Q: What is the target, and where does the binder sit?

A: It is putative chloroplastic plastid-lipid-associated protein 11 from Triticinae, possibly a single domain of it. The site spans helices, strands and loops, mixing aromatic and aliphatic side chains with some charged ones.

Q: The target sequence is MASGNKVKVTVVPNQIARGLETQSAPSRLADIVSCIDALAASAPDADTVSDAAKLSGTWRLLWTTEQEQLFIVRNAPTFRTAAGDVLQVIDVPGGSLNNVITFPPSGAFVVNGSIEIQPPQRVNFRFTRAMLKGGNWEVPFPPFGKGWFDTVYLDDEIRVAKDIRGDYLVVERAPYSWNG

The starting design, a 74-residue minibinder, is MLTAEEEFEIAVEIVLIRQSFRIVNDPDVTPEEAEEFLKFLDEVEDEFFSSNPVKAKLIRELRDLVEERRRELR

How certain are the effects of changing it?

A: All structures and outcomes here are computed predictions, plausible but never measured. Each variant is compared with the parent, the best design so far.

Q: What does I14L do, in the binder's first helix?

A: The modelled interface deteriorates sharply. I14 rests against target F79 and F103, while the leucine variant cannot be placed reliably. The two residues are equally large, so the position of the branch may be what matters between these rings.

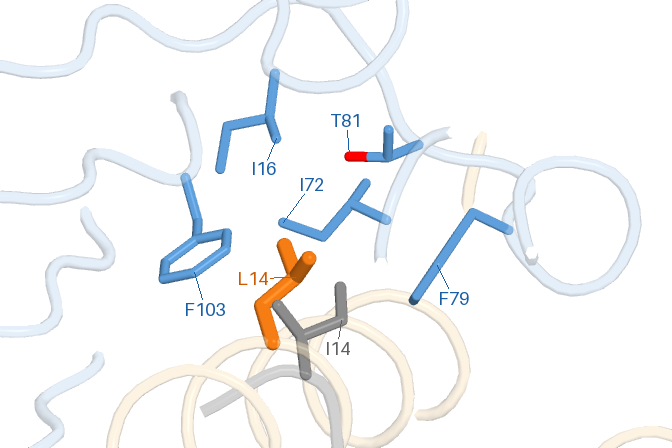
I14L beside target I16, I72, F79, T81 and F103, with the old side chain gray, the new one orange and target residues blue. Here and below, any dashes link polar atoms that lie close in one sampled model; the text follows the consensus of the predictions, so the two can differ.

Q: And Q19A, further along that helix?

A: This change makes the modelled interface deteriorate greatly. Q19, though polar, lies against target F109, F141 and F144. With alanine the binding arrangement is uncertain, perhaps because a methyl group leaves space unfilled among the rings.

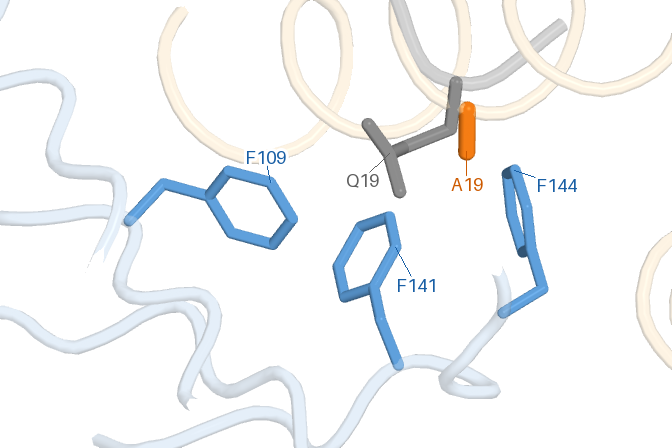
Q19A laid onto the parent's pose, with target F109, F141 and F144.

Q: What about Q19M?

A: Again the modelled interface deteriorates badly. Methionine keeps target F141 and F144 but trades F109 for P142. Binder F37 gains target F144, while binder V15, L16 and R22 each lose a contact. Length and hydrophobicity seem insufficient to replace glutamine's particular fit.

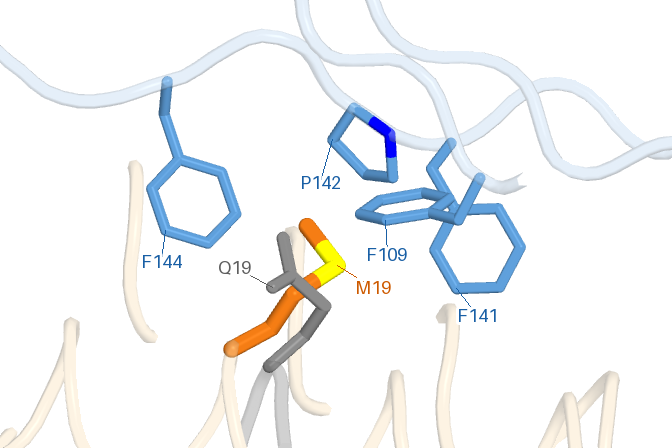
Q19M with target F109, F141, P142 and F144.

Q: How does P27Y fare, in the loop after the first helix?

A: The modelled interface is essentially unchanged. Proline touches target I164 and R165, and tyrosine retains only I164. The larger ring apparently offers no net benefit, and the parent stays.

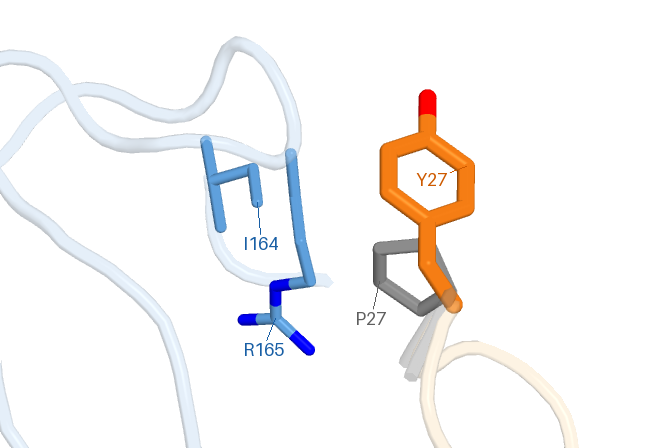
P27Y with target I164 and R165.

Q: Back in the first helix, what does V15L do?

A: It causes a large deterioration of the modelled interface. V15 nestles among target F103, F109, L132 and F141, and the leucine variant has no dependable placement. This hydrophobic pocket probably lacks room for an extra carbon.

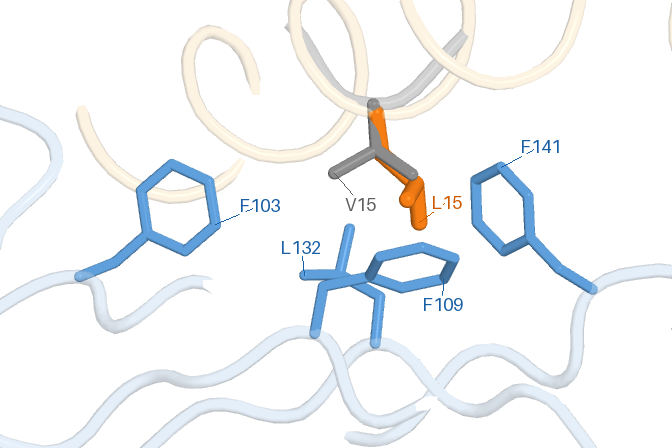
V15L laid onto the parent's pose, with target F103, F109, L132 and F141.

Q: And E33G, in the second helix?

A: The modelled interface deteriorates severely. E33 leans on target F144, whereas glycine makes no lasting contact. Binder E36 and F37 also lose target P142, and binder P27 loses R165. Glycine removes the side chain and favors helices poorly, which could loosen the whole region.

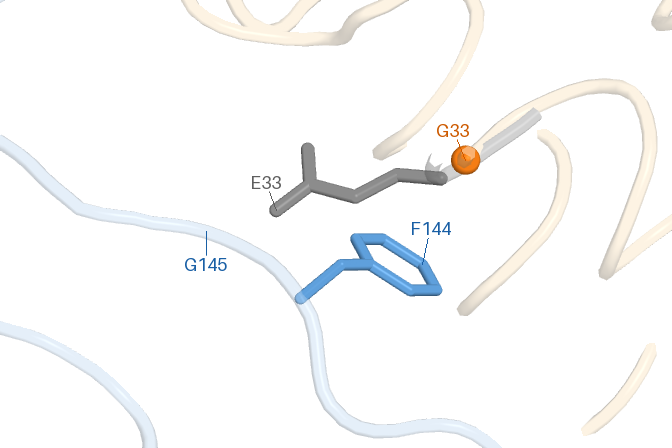
E33G with target F144 and G145.

Q: What follows from R22L, late in the first helix?

A: The modelled interface holds about level. Leucine preserves the contact with target F144 and removes a positive charge near target R165. However, binder D26 goes from a salt bridge with R165 to a simple contact, and binder D28 loses target K146. These effects may cancel, and the change is not kept.

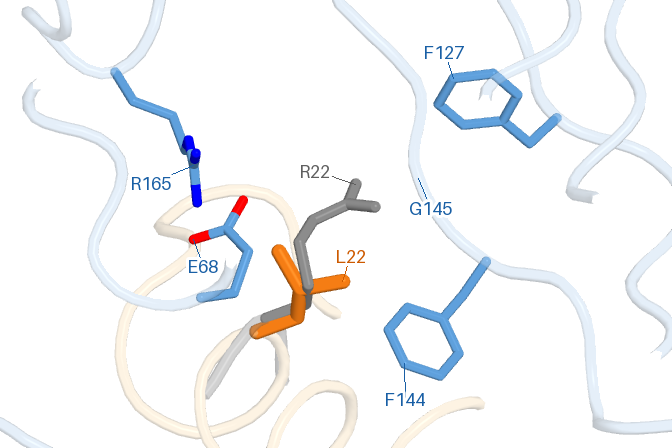
R22L with target E68, F127, F144, G145 and R165.

Q: What about F37K, in the second helix?

A: The modelled interface deteriorates heavily. F37 lies against target P142, but lysine finds no steady partner and the binder shifts. Binder F8 loses target W137 and V139, and A11 loses F103. New contacts from binder E6 to R80 and E7 to W137, including a hydrogen bond from E7, do not compensate. A flexible, charged chain is probably a poor substitute for a ring against proline.

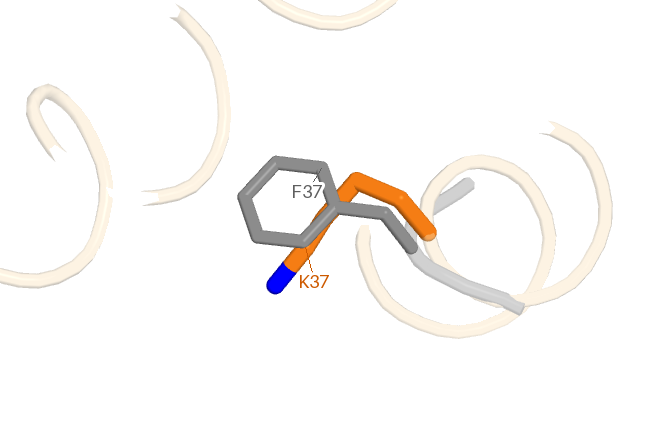
F37K, with the old binder laid onto the new pose and no target residue near enough to draw.

Q: And F37W?

A: Here too the deterioration of the modelled interface is large. Tryptophan keeps target P142 and reaches F141, but binder L16 loses F141 and binder F40 loses V139. The bulkier ring may disturb its neighbors, so being aromatic is not enough.

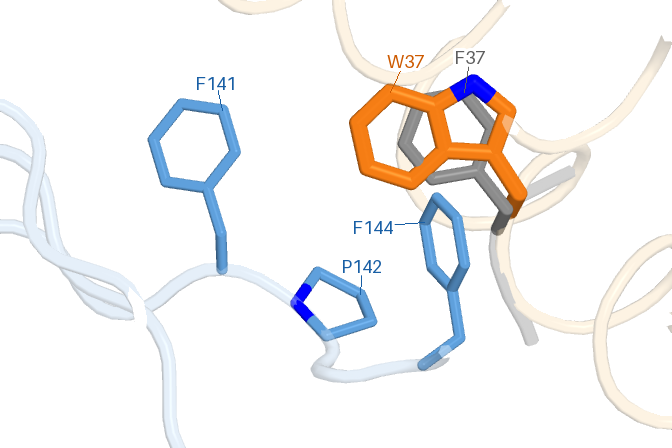
F37W with target F141, P142 and F144.

Q: What does N25S do, at the end of the first helix?

A: The modelled interface deteriorates steeply. N25 only grazes target Q67 and R165. Serine forms a hydrogen bond to R165, while binder F40 loses target V139. These contacts do not explain so large a loss.

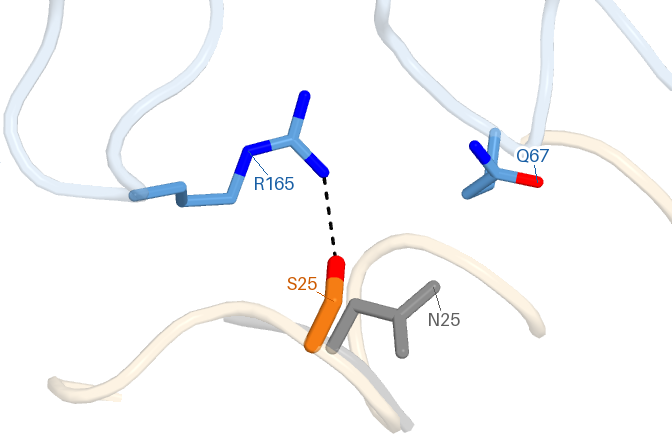
N25S with target Q67 and R165.

Q: How about I10N, earlier in that helix?

A: The modelled interface improves. Isoleucine touches only target F79, whereas asparagine contacts F79 and R80 and hydrogen-bonds to their backbone. An amide plausibly suits this spot because it can pair with accessible backbone groups. Binder E5 also gains target W137, and F8 gains L132 and K133, although V15 loses L132 and F21 loses Q67. This variant becomes the parent.

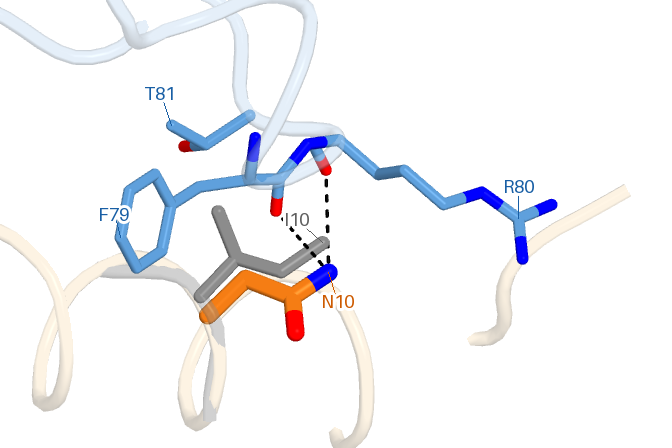
I10N with target F79, R80 and T81.

Q: On that parent, what does F37H do?

A: The modelled interface deteriorates drastically. Phenylalanine sits against target P142, but with histidine the binder has no trustworthy position. Taken with lysine and tryptophan, this smaller, more polar ring suggests that both phenylalanine's size and its nonpolar character matter.

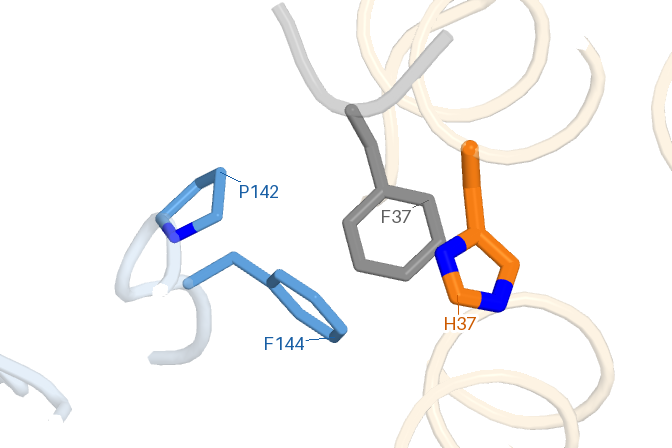
F37H with target P142 and F144.

Q: And R18F, in the first helix?

A: It leaves the modelled interface much the same. R18 makes a salt bridge with target E66 and touches E68, I72 and I101. Phenylalanine gives up the bridge, keeps the rest and adds Q69 and F109. Binder V15 regains target L132, while I14 loses N75. Extra packing may offset the lost charge pair, and the parent keeps arginine.

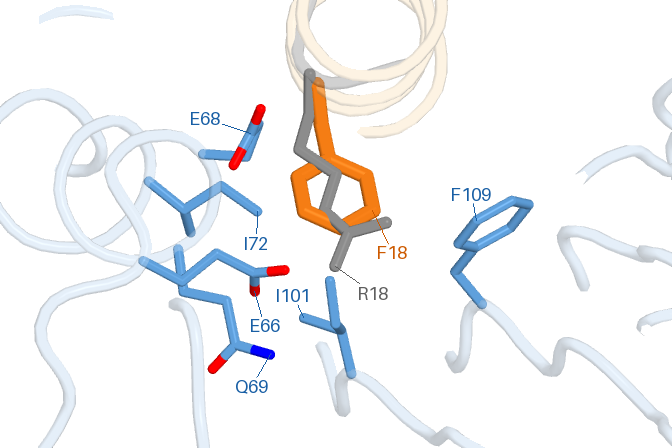
R18F with target E66, E68, Q69, I72, I101 and F109.

Q: What comes of F8R, near the start of that helix?

A: This change improves the modelled interface. F8 touches target L132, K133, G134, W137 and V139, and arginine retains just W137 and V139. Binder V12 gains V139 and V15 regains L132, while E5 loses W137, A11 loses F103 and N10 loses its packing against R80. Arginine may lie along the tryptophan and let the neighboring valines settle, though the contacts give no clear explanation. The change joins I10N in the parent.

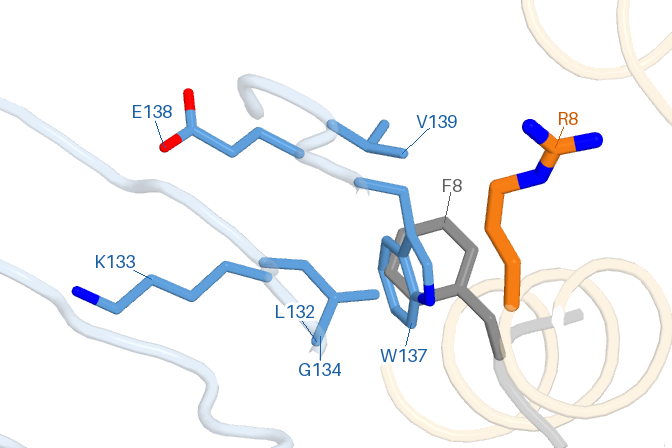
F8R with target L132, K133, G134, W137, E138 and V139.

Q: And R22K?

A: There is no appreciable change in the modelled interface. In this parent, R22 forms a salt bridge with target E66, touches E68 and F144, and lies near the like-charged R165. Lysine, also long and positive, reproduces all of this. Arginine is retained.

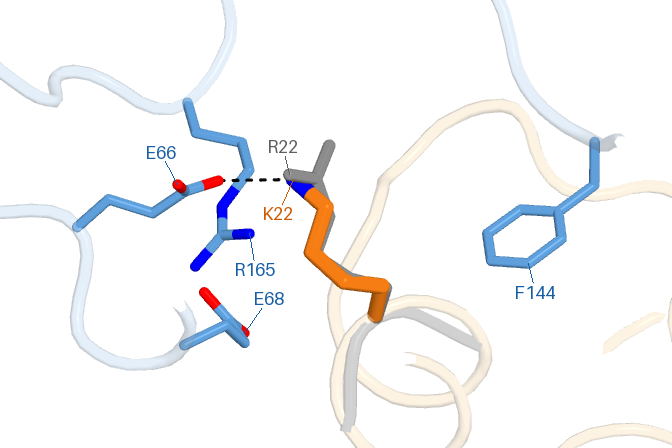
R22K with target E66, E68, F144 and R165.

Q: Which design comes out best overall?

A: The one with F8R+I10N, whose modelled interface is greatly improved over the start and is predicted with confidence. Its sequence is MLTAEEERENAVEIVLIRQSFRIVNDPDVTPEEAEEFLKFLDEVEDEFFSSNPVKAKLIRELRDLVEERRRELR

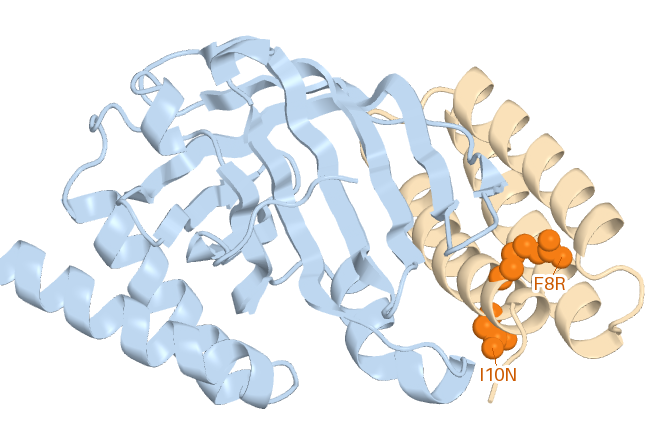
The final complex, with the target pale blue, the binder pale orange and the side chains changed by F8R+I10N as orange spheres.

Q: What does this target want from a binder?

A: The predictions favor a helix closely fitted to the target's aromatic surface. Binder I14 and V15 supply beta-branched hydrophobic side chains against F79, F103 and their neighbors, and Q19 fits among F109, F141 and F144. From the second helix, E33 and F37 cover target F144 and P142, with phenylalanine preferred at 37.

Toward the start of the first helix, the predictions favor polar residues: asparagine at 10 to hydrogen-bond with the target backbone at R80, and arginine at 8 beside W137 and V139. Binder positions 18, 22 and 27 look more flexible, tolerating phenylalanine, leucine or lysine, and tyrosine respectively, without gain.

The changes to avoid, on these predictions, are leucine at 14 or 15, alanine or methionine at 19, serine at 25, glycine at 33, and lysine, tryptophan or histidine at 37. Around the aromatic core, exact shape appears to count for more than added bulk or hydrophobicity.